The surface this binder covered was a patch of β-strands, flanked by a loop and a helix and dotted with both hydrophobic and polar side chains. It belonged to our target, a bacterial MqsA family antitoxin from a type II toxin-antitoxin system. Everything I describe, structures and binding outcomes alike, was computed rather than measured.

The target: MRCPICKQGETRPGKTTVTLHQAETVLMVRHVPAEVCQNCGEVYLSEEVAQELSDEAQEVSLKGVLLHVREYVSPVSS

The starting minibinder, 76 residues long: GHSKMMGHIIRANGKEFLLFISKKEVFINVSPTGEIATIPWDEDFDKKLEDFLRRNGVDDKNIEKFKIAAYSVLNS

Structure prediction before any mutation:
């Protein structure tokens, strides 16, 4: 897609590490699928990925976990 | 049901800013410091966003990036 930030580049599928802080909990998810701008390097997460990670950070925090590190596992698309 | 939410990661001042942008607000999570903000879409949005980013050492040029990201999702 065209990058909405620089408006000059196209985004390409890539992987990124997402780190979320919730209360005392740190959730780190590696190899998260993202769109990465080829020109400016900005990283975009899909609606589904963003929602999934937000929900997990809350769940892990409620369990009293201090640090959770995992690899991303893709849910069913769409 | 799920609220519509978009994610965006912006790197500035040696930090990583994760933005979760929804219809009601922008949630920002800063790594590695662990600082967070929840900034509602109200008339104070720009001021609150700028204040938060400046506290985290983001210069005015990069602050504009955050505004573009947030408003792009809102307008899409």
């Amino acid at each position: 897609m065209r990058c909405p930030i620089c408006k000059q580049g196209e985004t390409r599928p890539g992987k990124t590490t997402v780190t979320l802080h919730q209360a005392e909990t740190v959730l780190m998810v590696r190899h998260v699928p993202a769109e990465v701008c080829q020109n400016c390097g900005e990283v975009y997460l899909s609606e589904e990925v963003a929602q999934e990670l937000s929900d997990e950070a809350q769940e892990v925090s409620l369990k009293g976990v201090l640090l959770h590190v995992r690899e991303y596992v893709s849910p069913v698309s769409s | 049901g799920h609220s519509k939410m978009m994610g965006h990661i912006i790197r500035a001042n040696g930090k990583e800013f994760l933005l979760f942008i929804s219809k009601k607000e922008v949630f920002i999570n800063v790594s590695p410091t662990g600082e967070i903000a929840t900034i509602p879409w109200d008339e104070d949005f720009d001021k609150k966003l700028e204040d938060f980013l400046r506290r985290n050492g983001v210069d005015d040029k990069n602050i504009e990036k955050f505004k573009i990201a947030a408003y792009s999702v809102l307008n899409s």

The binder's first strand paired with the target's backbone at Val43 and Leu45. Its second and third strands lay against target residues Val18 to His21, and its second helix met target Ile5.

## Variant 1

We begin with p.Arg11Tyr and p.Phe20Lys, which made a weaker predicted binder than the start. Binder Arg11 had no stable contact, but Phe20 had rested against target Leu20, Ala50 and Ser54. A charged lysine probably suited that largely hydrophobic patch poorly, though the variant could not be placed reliably. The start remained the working design.

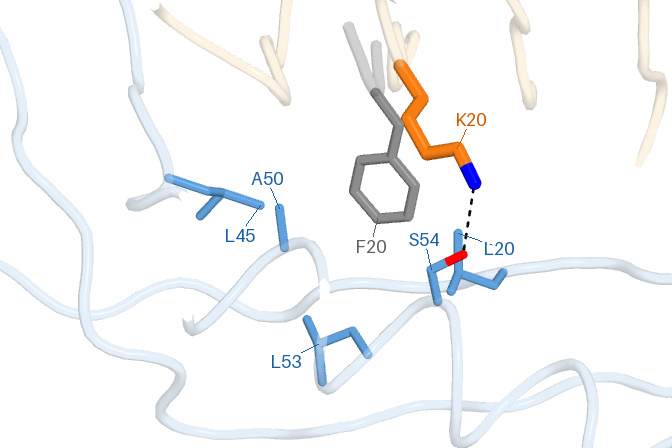
Here is p.Phe20Lys, old side chain gray and new orange, with target Leu20, Ala50 and Ser54 in blue. Dashes in these pictures mark polar contacts in a single prediction; the text goes by what most predictions agree on, which may be fewer bonds.

## Variant 2

Once p.Met6Leu and p.Asn29Val were introduced, the predicted interaction weakened sharply, leaving no dependable arrangement. Binder Met6 had touched target Glu47, and Asn29 had hydrogen-bonded to the backbone of target His21. Valine's side chain cannot make that bond, which may explain part of the loss.

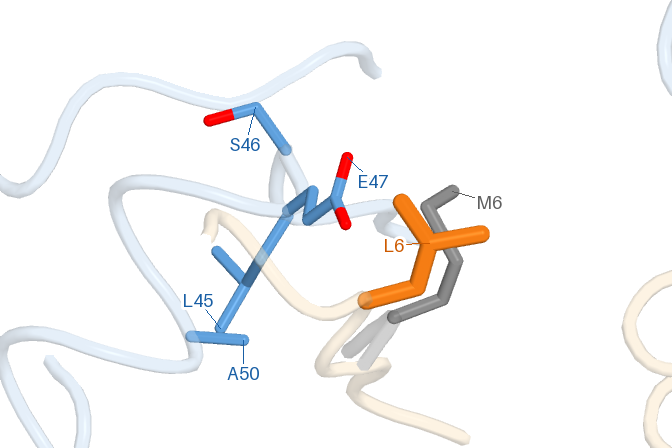
Overlaid on the earlier pose, p.Met6Leu appears beside target Glu47 and Ala50.

## Variant 3

Next, p.Met5Ala with p.Ala69Val was expected to weaken the complex. Binder Met5 had leaned on target Ala50, while Ala69 only grazed target Ile5. Shortening the methionine may have cost packing, but without a trustworthy model that remained a guess.

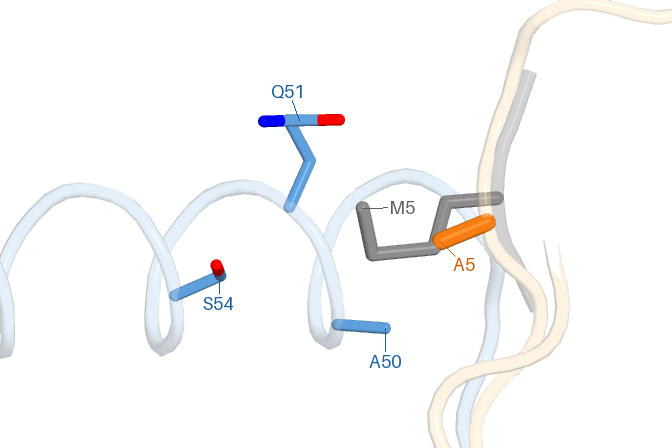
This is p.Met5Ala near target Ala50, Gln51 and Ser54.

## Variant 4

For p.Lys4Gln with p.Pro32Thr, the prediction was a probable wash. These binder loop positions gave up a contact with target Glu47 and a glancing one with His21, so neither seemed important. The pair was not kept.

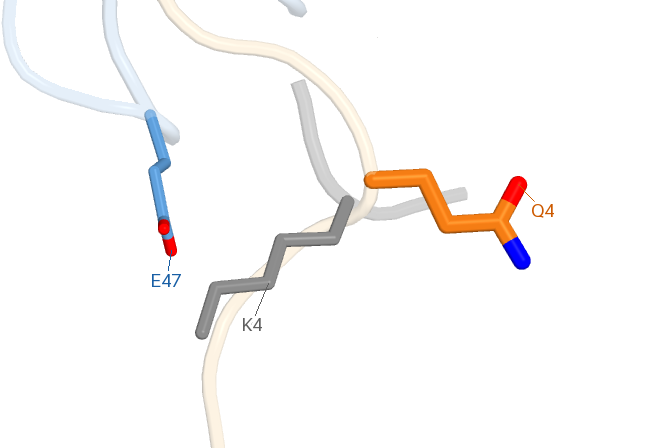
Target Glu47 is shown with p.Lys4Gln.

## Variant 5

Predicted binding with p.Ser31Phe and p.Gly34His worsened, and no convincing complex emerged. Binder Ser31 had hydrogen-bonded to target His21, which phenylalanine's ring cannot replicate. Binder Gly34 had skimmed the same histidine, so added bulk there may also have mattered.

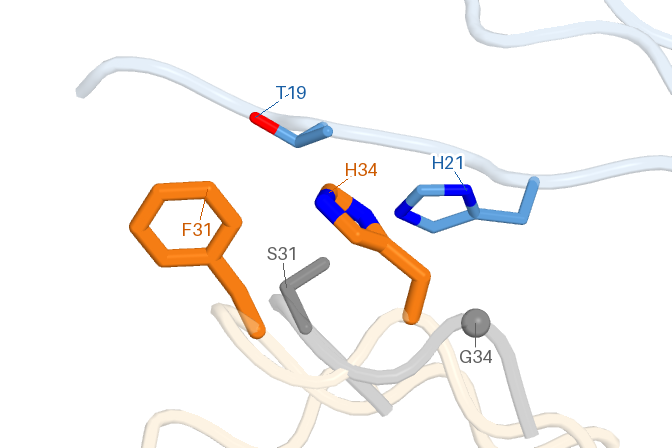
Here are p.Ser31Phe and p.Gly34His with target Thr19 and His21.

## Variant 6

What p.His2Phe and p.Phe27Met did, basically, was leave predicted binding as it was. Binder position 2 had no lasting contact either way, and position 27 lost only a faint touch on target Leu20 and His21. The working design stayed unchanged.

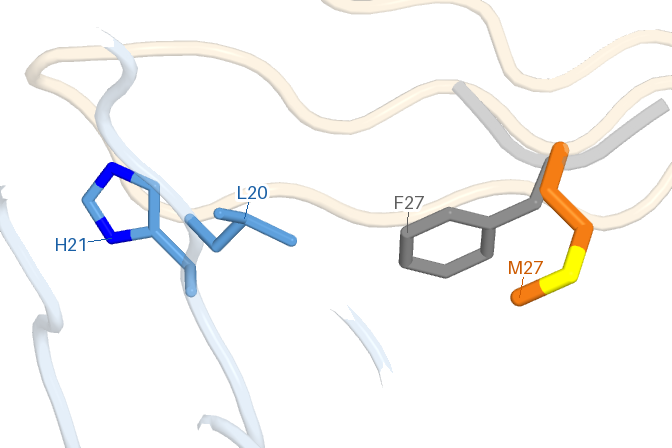
We see p.Phe27Met alongside target Leu20 and His21.

## Variant 7

The variant with p.Arg11Ala and p.Asn29Met was a weaker predicted binder, with no reliable placement. Methionine, like valine earlier, could not supply Asn29's hydrogen bond to the backbone of target His21. That suggested a common cause, although neither variant changed position 29 alone.

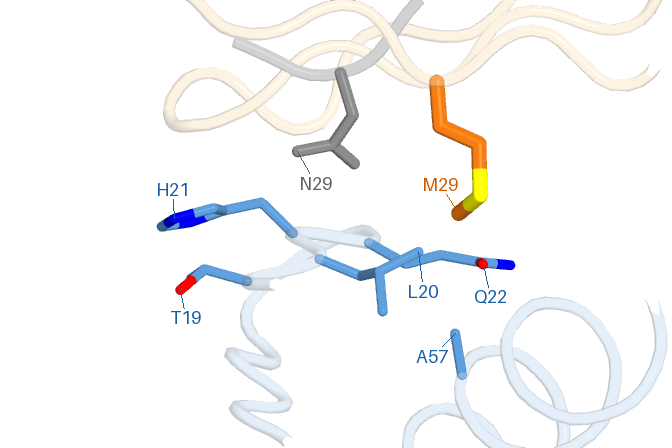
This is p.Asn29Met near target Leu20, His21 and Gln22.

## Variant 8

Once p.Ile10His and p.Phe20Met went in, the modelled interaction strengthened. Binder Ile10 had scarcely reached target Glu42, whereas histidine lay against it and made a hydrogen bond, a natural match for a carboxylate. Met20 kept only target Ala50 among phenylalanine's partners, but remained hydrophobic. Binder Arg11 also gained hydrogen bonds to target Thr16 and the Thr17 backbone. The new polar contacts plausibly helped, and this became the working design.

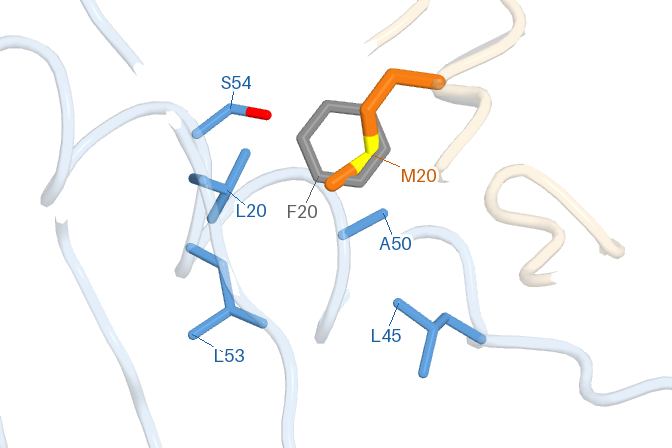
Target Leu20, Ala50 and Ser54 are drawn around p.Phe20Met.

## Variant 9

Together, p.His8Ala and p.Leu18Phe were expected to weaken that complex. Binder Phe18 reached more widely than leucine, adding target Val18, Leu45 and Ala50. But Ala8 lost histidine's hydrogen bond to target Glu42 and its close fit against Ile5 and Tyr44, and binder Arg11's bonds disappeared too. The extra hydrophobic contact apparently could not compensate.

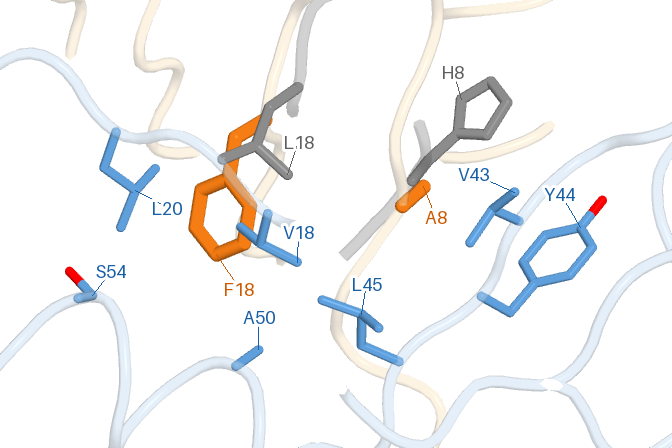
Here are p.Leu18Phe and p.His8Ala with target Val18, Leu20, Tyr44 and Leu45.

## Variant 10

For p.Glu16Gln with p.Ser31His, the prediction was a large improvement. Binder Glu16 had only brushed the target, but glutamine hydrogen-bonded to the backbone of target Thr19. Its amide can donate a hydrogen bond, which charged glutamate cannot. Binder His31 preserved serine's contact with Thr19 and bond to target His21, while adding packing against that histidine. Both mutations entered the working design.

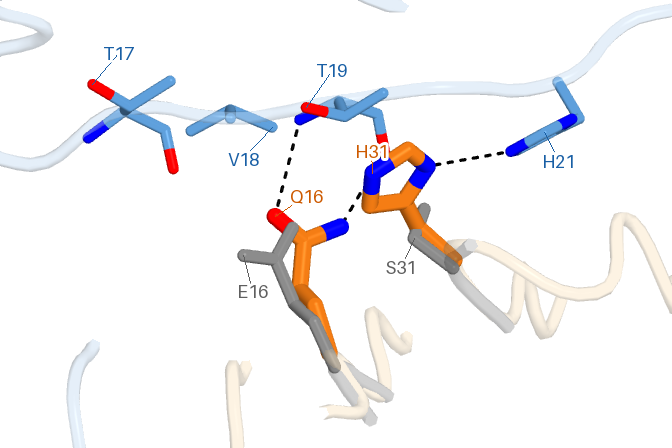
We see p.Ser31His and p.Glu16Gln beside target Thr17, Thr19 and His21.

## Variant 11

Computed binding with p.Leu18Ile and p.Asn29Ala worsened. Binder Ile18 still met target Leu20, but Ala29 lost both its packing there and the bond to the backbone of target His21. Again, losing asparagine looked the likelier cause.

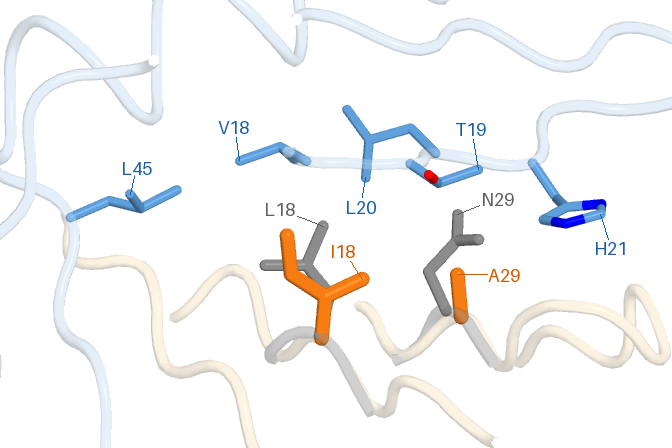
Target Leu20 and His21 appear with p.Leu18Ile and p.Asn29Ala.

## Variant 12

What p.Ile9Asn and p.Pro32Thr did was greatly reduce predicted binding, leaving the binder's placement uncertain. Binder Ile9 had paired with the backbone of target Val43 and nestled against Val43 and Leu45. Since p.Pro32Thr had been tolerated in variant 4, I suspect the polar asparagine in this hydrophobic spot.

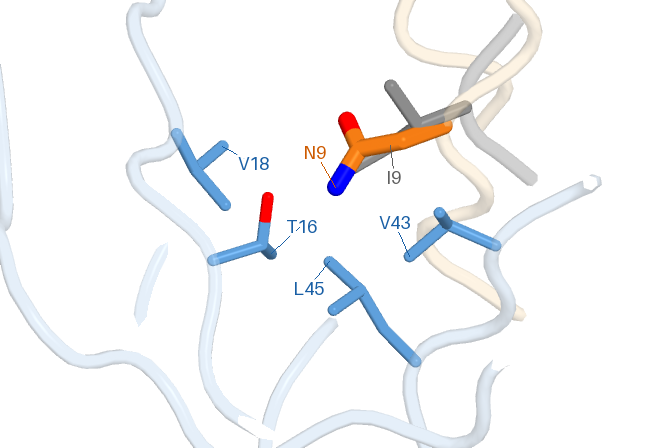
Overlaid on the earlier pose, p.Ile9Asn sits near target Val18, Val43 and Leu45.

## Variant 13

With p.Arg11His and p.Gln16Glu, the design was a far weaker predicted binder. Position 11 lost its hydrogen bonds to target Thr16 and Thr17, and the restored glutamate lost the bond to target Thr19. Releasing that strand probably hurt. Elsewhere, binder Ile9 let go of target Leu45, and binder Lys65 lost its salt bridge to target Glu42.

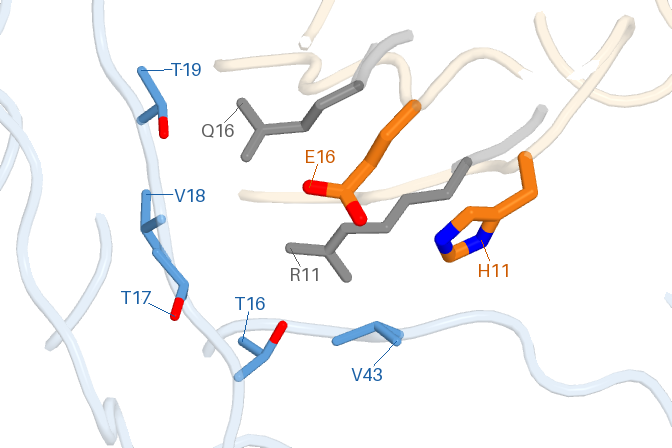
Here are p.Arg11His and p.Gln16Glu along target Thr16 to Thr19.

## Variant 14

Once p.Ile9Arg and p.Ile68Pro were introduced, the predicted interaction weakened severely, with no credible complex to inspect. Arginine brought charge to the position facing target Val43 and Leu45. Proline may also have distorted the binder's second helix, where Ile68 had touched target Ile5. Either could have been responsible.

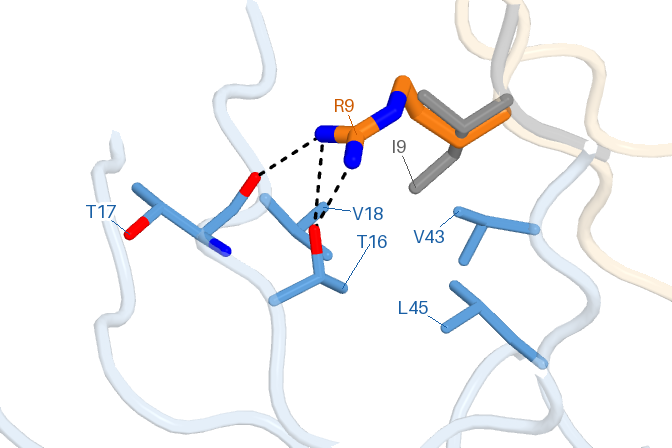
This is p.Ile9Arg with target Val18, Val43 and Leu45.

## Variant 15

The trio p.Ser3Tyr, p.Arg11Gln and p.Ala69Tyr was expected to leave binding about unchanged. Binder Tyr69 spread across target Pro4, Ile5 and Tyr44, while Tyr3 merely grazed target Glu47. Against that, the binder lost Arg11's hydrogen bonds, Lys65's salt bridge and some packing from Met20 and Ile68. Gains and losses may have cancelled, and the trio was not kept.

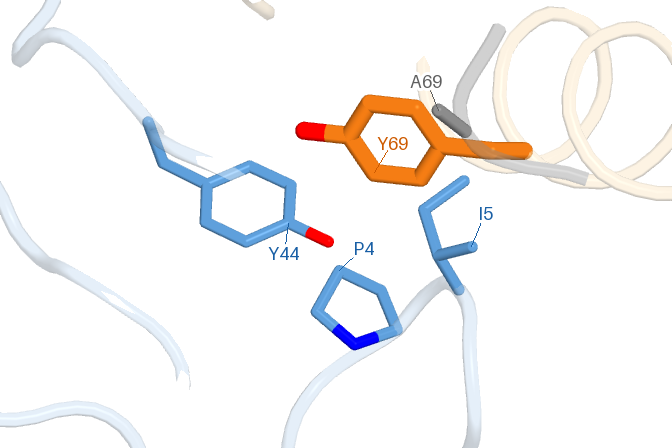
Target Pro4, Ile5 and Tyr44 are shown with p.Ala69Tyr.

## Variant 16

For p.Gly7Val, p.Glu50Lys and p.Tyr71Asp, the prediction was a probable improvement. Binder Val7 kept glycine's backbone bond to target Leu45 and added side-chain packing against target Leu45 and Ala50. Valine also suits a β-strand. Nearby binder residues 5, 6 and 8 gained contacts, while Met20, Lys65 and Ile68 lost some. Binder positions 50 and 71 had no persistent contact before or after, so valine was the likeliest contributor, though it was not tested alone. All three were kept.

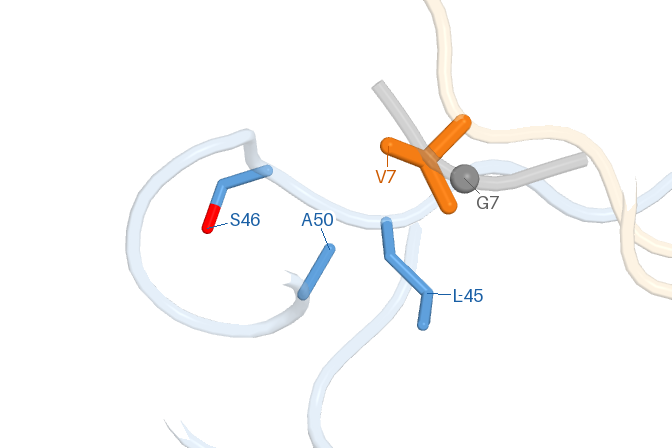
We see p.Gly7Val beside target Leu45, Ser46 and Ala50.

## What the target asked for

That last variant was the best overall, with far better predicted binding than the start. It carried p.Gly7Val, p.Ile10His, p.Glu16Gln, p.Phe20Met, p.Ser31His, p.Glu50Lys and p.Tyr71Asp.

Its sequence: GHSKMMVHIHRANGKQFLLMISKKEVFINVHPTGEIATIPWDEDFDKKLKDFLRRNGVDDKNIEKFKIAADSVLNS

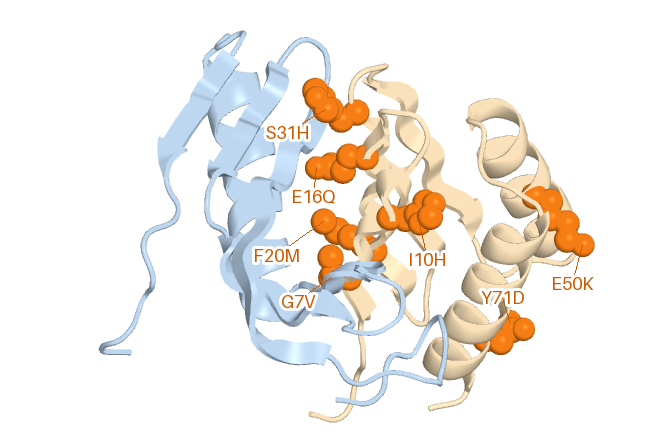
The whole final complex shows the target in pale blue, the binder in pale orange and the changed side chains as orange spheres.

So what should you take away? The predictions favored a first strand paired with target Val43 and Leu45, with branched hydrophobic side chains at binder positions 7 and 9, and histidines at 8 and 10 bonding to target Glu42. Along target Thr16 to His21, they favored hydrogen bonds from binder Gln16, Asn29 and His31, with Leu18 against target Leu20. Binder Arg11 bonded there too, but seemed replaceable when packing was gained elsewhere.

Remembering that mutations always came in groups, the predictions argued against polar or charged residues at binder position 9, lysine at 20, glutamate at 16 and proline at 68. They also disfavored side chains at 8, 29 or 31 that could not hydrogen-bond to the target.